Q: The target is a transcriptional repressor from Planctomycetia, possibly a single domain: MPEVSISDAEWQVMNVVWDDEPITSQEIIGQLEDRCAWAPATVRTMLHRLVKKQVLAYEADGNRYVYRARAKRKDCIKQASSSFLERVFAGARGQLLAHFISGSKLTSAEITQLRQLLDQQEKKR

The starting antibody Fv is: VH: QVQLKESGPGILQPSQTLSLTCSFSGFSLSNSVSLESWIRQPSGKGLEWLAHIIDEDITIYNPSLKSRLKISKDTSNNQVFLKITSVDTADTATYYCVQGEFKYWGQGTSVTVSS VL: DIVLTQSPGSLAVSLGQRATISCRASESVTDDGILALHWYQQKPGQPPKLLIYRASNRASGIPDRFSGSGSRTDFTLTINPVEADDVATYYCQQGWDLPITFGAGTKLEIK

Predicted complex (target, then binder):
Amino acid sequence: MPEVSISDAEWQVMNVVWDDEPITSQEIIGQLEDRCAWAPATVRTMLHRLVKKQVLAYEADGNRYVYRARAKRKDCIKQASSSFLERVFAGARGQLLAHFISGSKLTSAEITQLRQLLDQQEKKR
Amino acid sequence: QVQLKESGPGILQPSQTLSLTCSFSGFSLSNSVSLESWIRQPSGKGLEWLAHIIDEDITIYNPSLKSRLKISKDTSNNQVFLKITSVDTADTATYYCVQGEFKYWGQGTSVTVSS
Amino acid sequence: DIVLTQSPGSLAVSLGQRATISCRASESVTDDGILALHWYQQKPGQPPKLLIYRASNRASGIPDRFSGSGSRTDFTLTINPVEADDVATYYCQQGWDLPITFGAGTKLEIK
């Protein structure tokens, strides 16, 4: 299965699409002008790149293109996380988790969620 | 506060490669999505957009100059670069580094291509 | 390419009077509430400074005597009243289509 590399800027576009799909180019442009101050030409270039990468798809609807994600948010997160793990931690998941937990100020809610996930992993063993 | 400072050779000969550097302070290129640009202005003339770079690898060029332009970014050193190959006297201008489209401008660096 | 034609090329205005600068685009630079037309002020020896973005919104710190209006292809920058500090060249810029283009500029002087 080919890996798709999504840049930080392309993630901004994809988050708009995943949040509100199906979504028009005008709606994407408007949201990204507010967040990133990108001009319409810049946003259309990003959309073209993502369609060529087969991360987005579009359909014509009258005079407008309507976009949907072809790639699911969770799959893209999984690929990015796996790539980061291999490049930075040489695949050592325990080291990544230890570094993140020891270097972060976690809220009580985040700690509770992490404990629940760890308990679920123990039950699967 | 975002501050941008361009640096370049000042004077070149025709056919050489112009190399420009933009250094940022008050903003980290590694910590956020960012769009940087180069714009030039010949003395007493209007403004010409040259290139955008978004993150480290998405580049957009003015088609009239595309074959001679290379924009790049080094986020670890907080710098953006522009190269223009095969310069001639028409490339004489003040060159501006710009952040956003086009919110923050450097002071510009003067480049003269002398015959 | 979208050509931006500014008029006049230069303008001399008395202190306290109104200055009006026009920018005409060769193609529409607006659609459905999105306006990709901006105005910049450039004083001698300085880089351009953003005045008005998206046709009519003043950038941070810009006094309300600067205003912008227009849509589609016809846009106007108005300075009222003109003050001595306004001696500069003014440029419009479109971000609707590549390549990004600027008008040729309008030089404002005090007469």

How does it sit?

A: Structures and outcomes here are all computed, with a prediction model's assessment of the interface standing in for an assay. Numbering is sequential along each chain; H: and L: mark heavy and light chains, and unprefixed residues are the target's.

The antibody covers several helices and the loop from Ala37 to Ala39. The heavy chain meets Ala9, Trp38, Thr42 and Met46, while the light chain surrounds Pro40 and Ala41 and forms salt bridges with Glu33 and Arg44. Each candidate is compared with the template, the best design so far.

Q: What comes of H:Val33 to Leu with L:Ala36 to Leu?

A: The candidate is predicted to bind far worse. The CDR-H1 valine rests against Asp8, Ala9, Gln12 and Trp38, and the CDR-L1 alanine against Pro40. Either leucine might crowd its site, but no reliable pose emerges to show which.

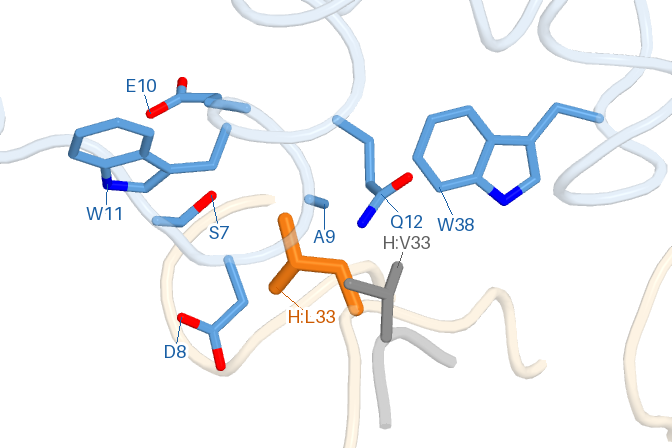
H:Val33 to Leu, overlaid on the template's pose near Ala9, Gln12 and Trp38, with the old side chain gray, the new orange and target residues blue. These views use one predicted model apiece and draw its polar contacts as dashes; the description keeps to bonds found in a majority of the models.

Q: And H:Glu101 to Asp, in CDR-H3?

A: Predicted binding is far worse. Glutamate lies against Ala39 and hydrogen-bonds to its backbone and to Thr42. The new pose is uncertain, but aspartate, with the same charge and one carbon fewer, may fall short of these partners.

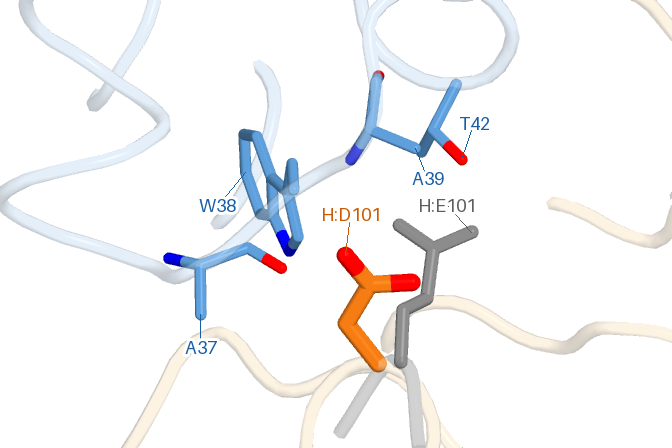
H:Glu101 to Asp, overlaid on the template's pose near Ala39 and Thr42.

Q: What about H:Glu101 to Trp?

A: This too is predicted to bind far worse, without a trustworthy pose. A bulky indole cannot accept hydrogen bonds as a carboxylate does. Together, these results suggest the site needs both glutamate's reach and its chemistry.

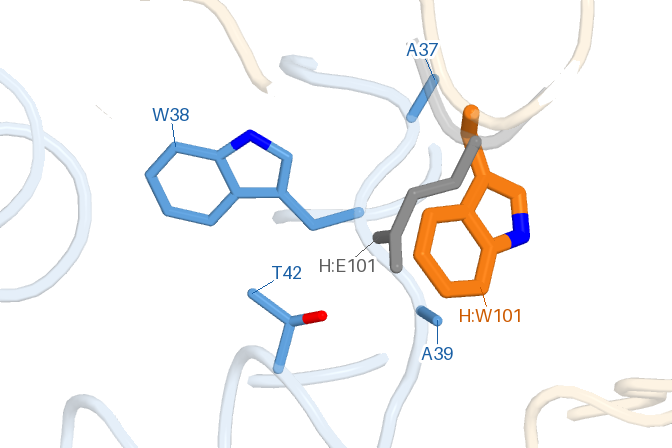
H:Glu101 to Trp, beside Trp38, Ala39 and Thr42.

Q: How does H:Leu35 to Tyr fare with L:Asp32 to Pro?

A: The pair is expected to bind far worse. The CDR-H1 leucine grazes Trp38 and Thr42, and the CDR-L1 aspartate grazes Gln26. With no dependable pose, crowding by tyrosine and loop distortion by proline are both possible.

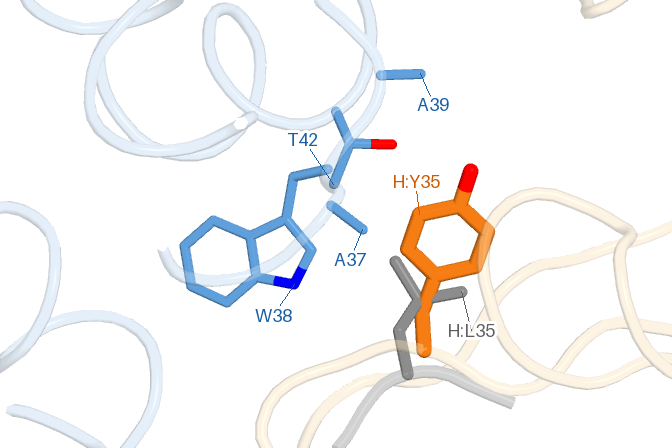
H:Leu35 to Tyr, beside Trp38 and Thr42.

Q: What does L:Asp97 to Glu do in CDR-L3?

A: Predicted binding is about the same, so the template stays. The salt bridge to Arg44 gives way to faint contact with Ala41 and Arg44. Meanwhile L:Trp96 settles against Arg44, perhaps offsetting the loss.

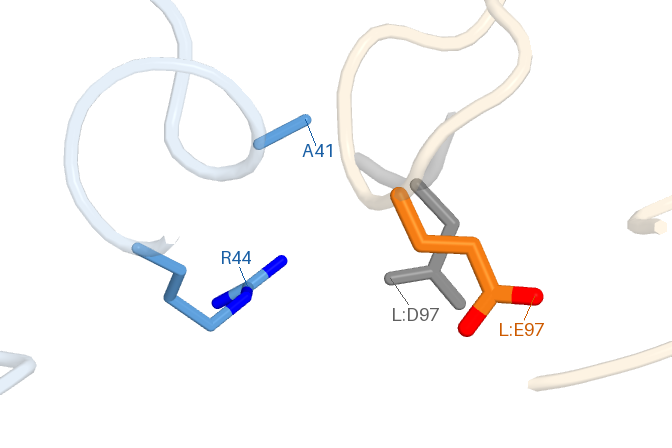
L:Asp97 to Glu, beside Ala41 and Arg44.

Q: And H:Asp55 to Val, in CDR-H2?

A: It is predicted to bind worse. Aspartate hydrogen-bonds to the backbone of Ala9, which valine's nonpolar side chain cannot do. That is a plausible cause, though the candidate's placement is unresolved.

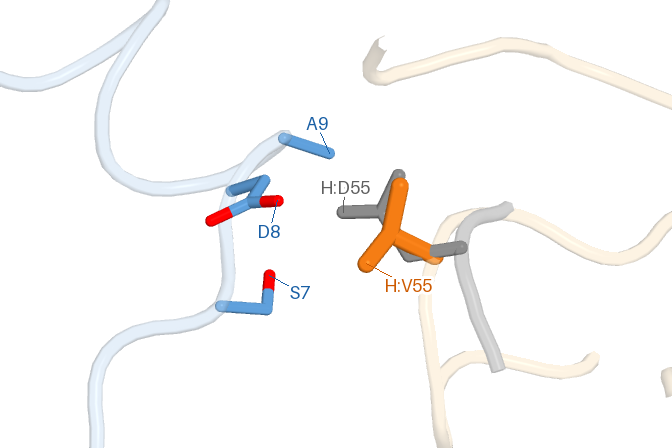
H:Asp55 to Val, overlaid on the template's pose near Ser7, Asp8 and Ala9.

Q: Next door, what about H:Ile54 to Arg?

A: The prediction is far worse binding. Isoleucine sits loosely by Ala9, Trp38, Thr42 and Met46, a mostly nonpolar patch. A long, charged side chain probably suits it poorly, although no firm pose confirms this.

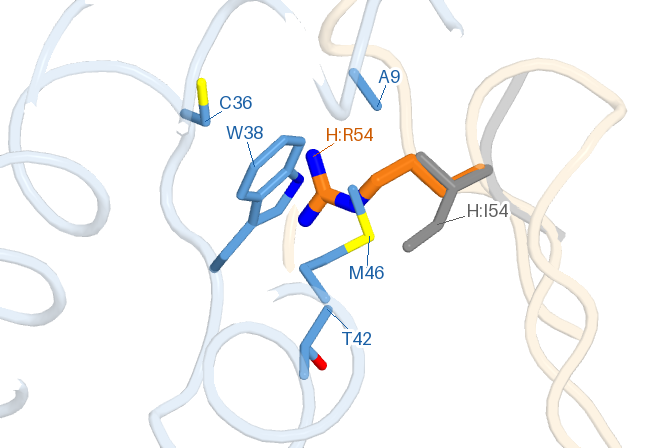
H:Ile54 to Arg, overlaid on the template's pose near Ala9, Trp38, Thr42 and Met46.

Q: What follows from H:His52 to Leu with L:Asp31 to Asn?

A: Together they are predicted to bind worse. The CDR-H2 histidine only brushes Thr42, and the CDR-L1 aspartate only brushes Gln26. Such light contacts do not explain the loss, and the new pose is too uncertain to help.

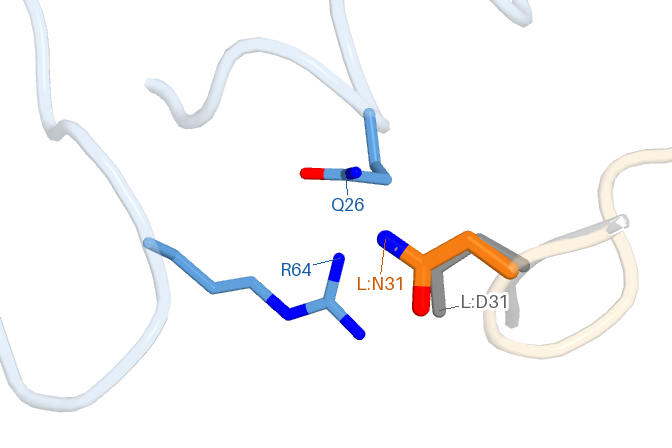
L:Asp31 to Asn, overlaid on the template's pose near Gln26 and Arg64.

Q: How about H:Ile54 to Ala?

A: Modelled binding is far worse, with no settled pose. Alanine probably leaves a gap beside Ala9, Trp38, Thr42 and Met46. Although isoleucine touches them lightly, its nonpolar bulk appears to matter.

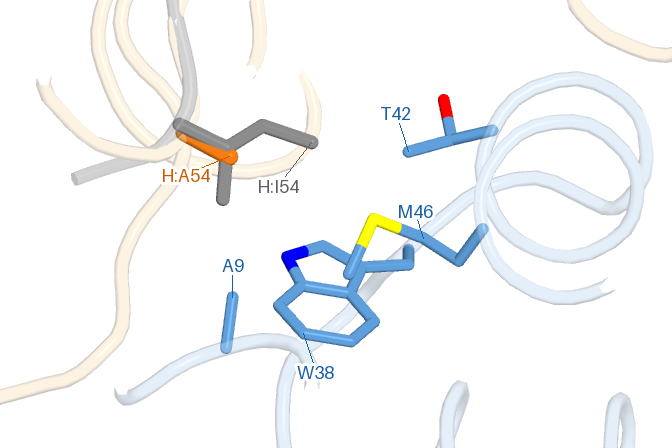
H:Ile54 to Ala, overlaid on the template's pose near Ala9, Trp38, Thr42 and Met46.

Q: And H:Ile58 to Leu with L:Ile34 to Trp?

A: This candidate is expected to bind worse. The CDR-H2 isoleucine leans on Met46 and Arg49, and the CDR-L1 one on Gln26 and Ile29. Altered branching or added bulk could upset these fits, but the pose is unreliable and neither change is isolated.

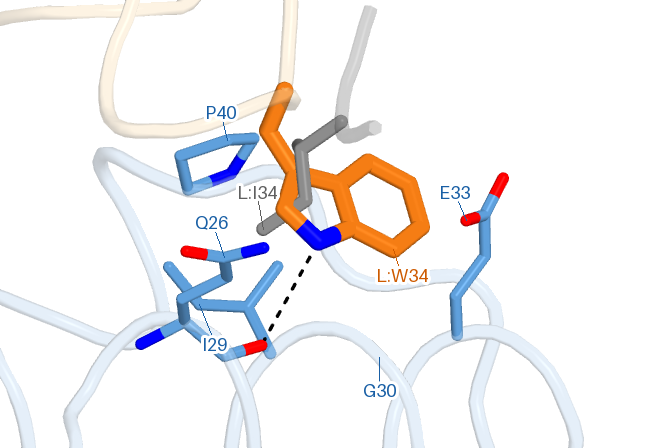
L:Ile34 to Trp, beside Gln26, Ile29 and Glu33.

Q: What does H:Leu35 to Tyr do alone?

A: It is predicted to bind far worse, so the earlier pairing did not need proline to lose ground. No convincing pose emerges, but tyrosine's ring or hydroxyl may not fit where leucine skims Trp38 and Thr42.

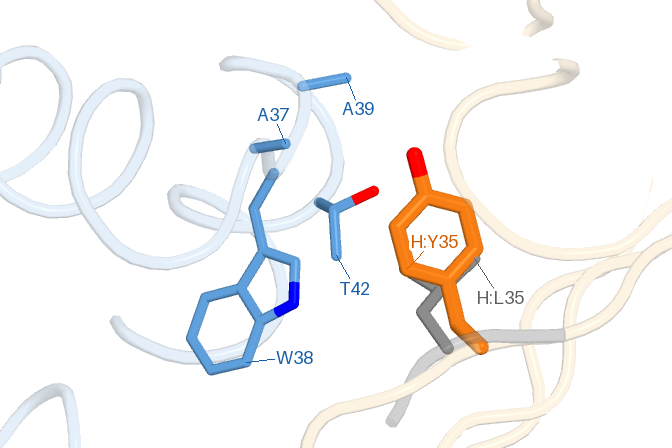
H:Leu35 to Tyr on its own, beside Trp38 and Thr42.

Q: And H:Leu35 to Phe?

A: Again the prediction is far worse binding, with the pose in doubt. Phenylalanine lacks the hydroxyl, so the rigid ring itself is the likelier problem beside Trp38 and Thr42.

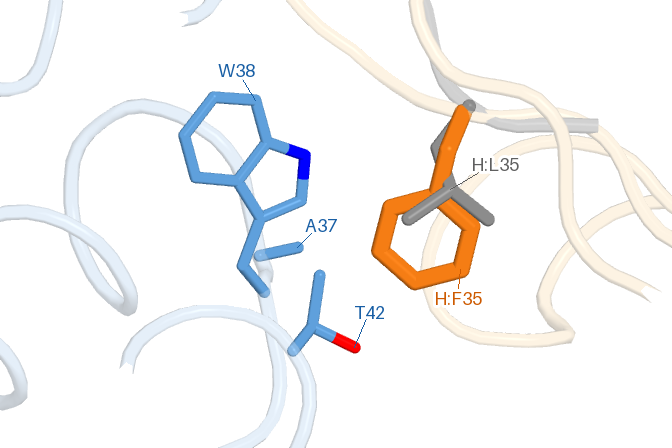
H:Leu35 to Phe, overlaid on the template's pose near Trp38 and Thr42.

Q: What happens with H:Ile54 to Leu?

A: It is predicted to bind better and becomes the template. Where isoleucine makes only glancing contact, leucine nestles against Ala9, Trp38 and Thr42. H:Asp55 also gains a hydrogen bond to Ser7, and L:Trp96 contacts Arg44 more closely. Leucine keeps the nonpolar volume but branches farther from the backbone, which seems to fit this patch.

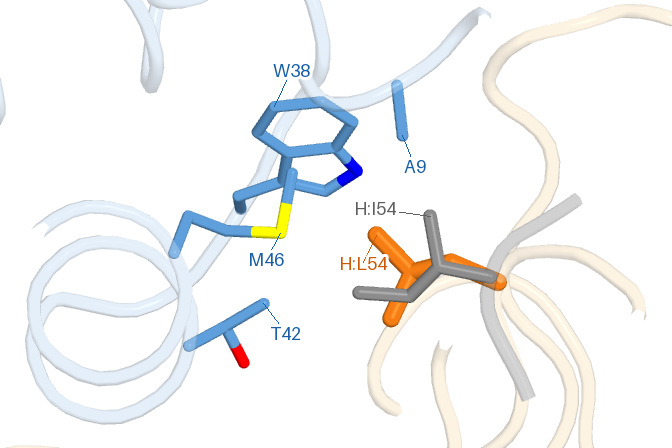
H:Ile54 to Leu, beside Ala9, Trp38, Thr42 and Met46.

Q: What about L:Trp96 to Tyr, in CDR-L3?

A: Predicted binding becomes far worse. Tryptophan lies against Pro40 and Arg44, while its backbone hydrogen-bonds to Arg44 and the Ala41 backbone. Tyrosine's smaller ring may not support that arrangement, though its pose cannot be trusted.

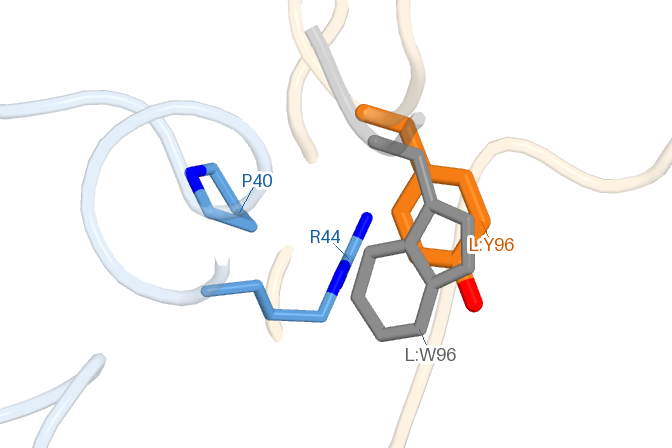
L:Trp96 to Tyr, beside Pro40 and Arg44.

Q: And H:Val33 to Gly?

A: This is predicted to bind better and is carried forward. Valine's contacts with Gln12, Cys36 and Trp38 in the template go, but the backbone hydrogen bond to Trp38 remains. H:Ser32 gains a hydrogen bond to Gln12, and H:Asp55 fits against Ser7. Removing the side chain may let the loop settle more comfortably.

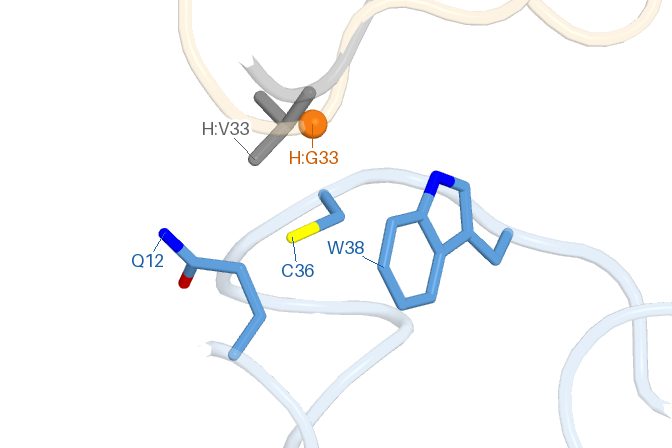
H:Val33 to Gly, beside Gln12, Cys36 and Trp38.

Q: How do L:Gly95 to Pro and L:Asp97 to Ser fare together?

A: The candidate is predicted to bind worse. In CDR-L3, proline keeps glycine's backbone hydrogen bond to Ala41 and adds contact with Ala39, but serine loses the Arg44 salt bridge. Elsewhere, H:Asp55 meets Asp8, H:Glu101 meets Trp38, and L:Asp31 replaces L:Ile34 against Gln26. Lost charge or a stiffer loop could be responsible; the earlier glutamate lost the bridge without a predicted penalty.

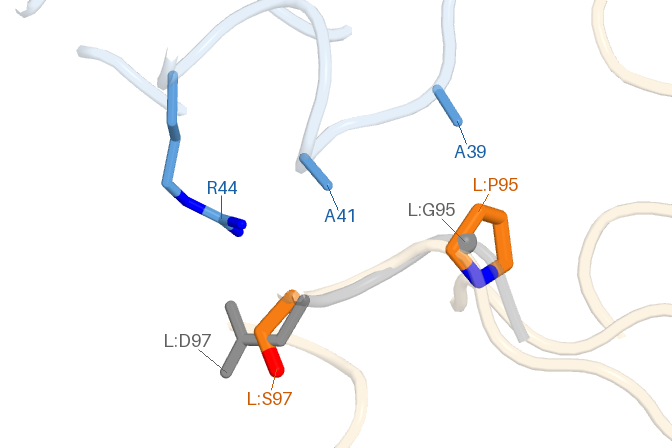
L:Gly95 to Pro and L:Asp97 to Ser, beside Ala39, Ala41 and Arg44.

Q: What about H:Ser32 to Pro with L:Leu35 to Phe?

A: The pair is predicted to bind better and becomes the template. In CDR-H1, proline gives up serine's hydrogen bond and just brushes Gln12; in CDR-L1, phenylalanine grazes Glu33 as leucine does. L:Arg54 gains a salt bridge to Asp34, while L:Ile34 loses its hold on Gln26. The changed residues' own contacts do not explain the gain. Loop shape may matter, but neither change can be credited alone.

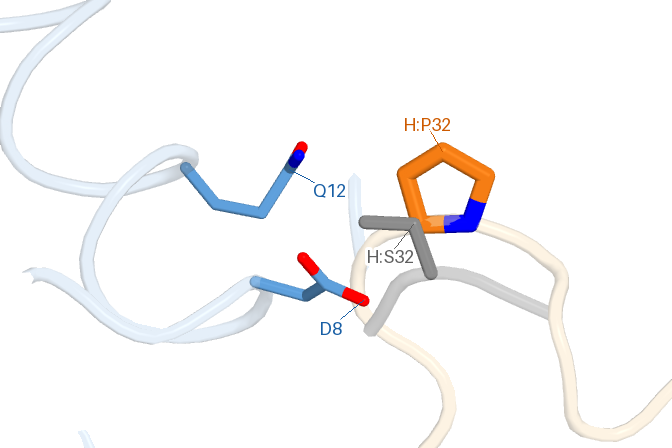
H:Ser32 to Pro, beside Asp8 and Gln12.

Q: Which design is best overall?

A: This latest template, combining H:Ile54 to Leu, H:Val33 to Gly, H:Ser32 to Pro and L:Leu35 to Phe. It is predicted to bind far better than the start, with moderate confidence in its modelled interface.

Its sequence is: VH: QVQLKESGPGILQPSQTLSLTCSFSGFSLSNPGSLESWIRQPSGKGLEWLAHILDEDITIYNPSLKSRLKISKDTSNNQVFLKITSVDTADTATYYCVQGEFKYWGQGTSVTVSS VL: DIVLTQSPGSLAVSLGQRATISCRASESVTDDGIFALHWYQQKPGQPPKLLIYRASNRASGIPDRFSGSGSRTDFTLTINPVEADDVATYYCQQGWDLPITFGAGTKLEIK

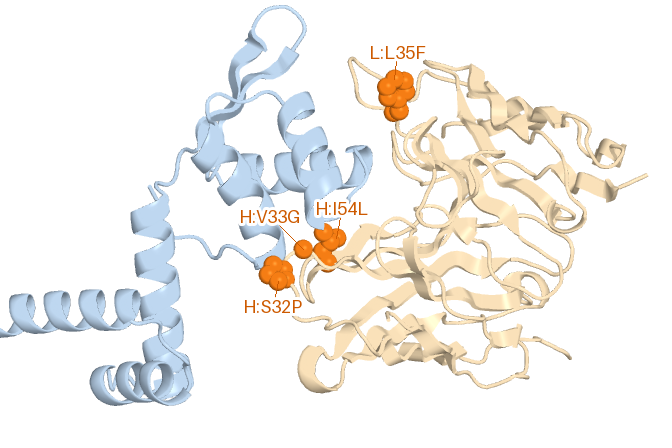
The final complex, with the target pale blue, the binder pale orange and side chains that differ from the start as orange spheres.

Q: What does this target want from a binder?

A: The predictions favor carefully sized nonpolar side chains around Ala9, Trp38 and Thr42, with leucine at both H:54 and H:35. Glycine suits H:33, where the backbone supplies the hydrogen bond to Trp38. Polar anchors come from H:Glu101, reaching Ala39 and Thr42, and H:Asp55, reaching Ser7 and Ala9.

On the light chain, they favor tryptophan at L:96 against Pro40 and Arg44. The best design also keeps an acidic L:97 facing Arg44, L:Gly95 at Ala41, and L:Arg54 in CDR-L2 pairing with Glu33 and Asp34. H:Pro32 and L:Phe35 are supported only together.

The predictions disfavor aromatic rings at H:35, arginine or alanine at H:54, valine at H:55, aspartate or tryptophan at H:101, and tyrosine at L:96. Even chemically similar replacements call for care, since length and branching appear to matter greatly here.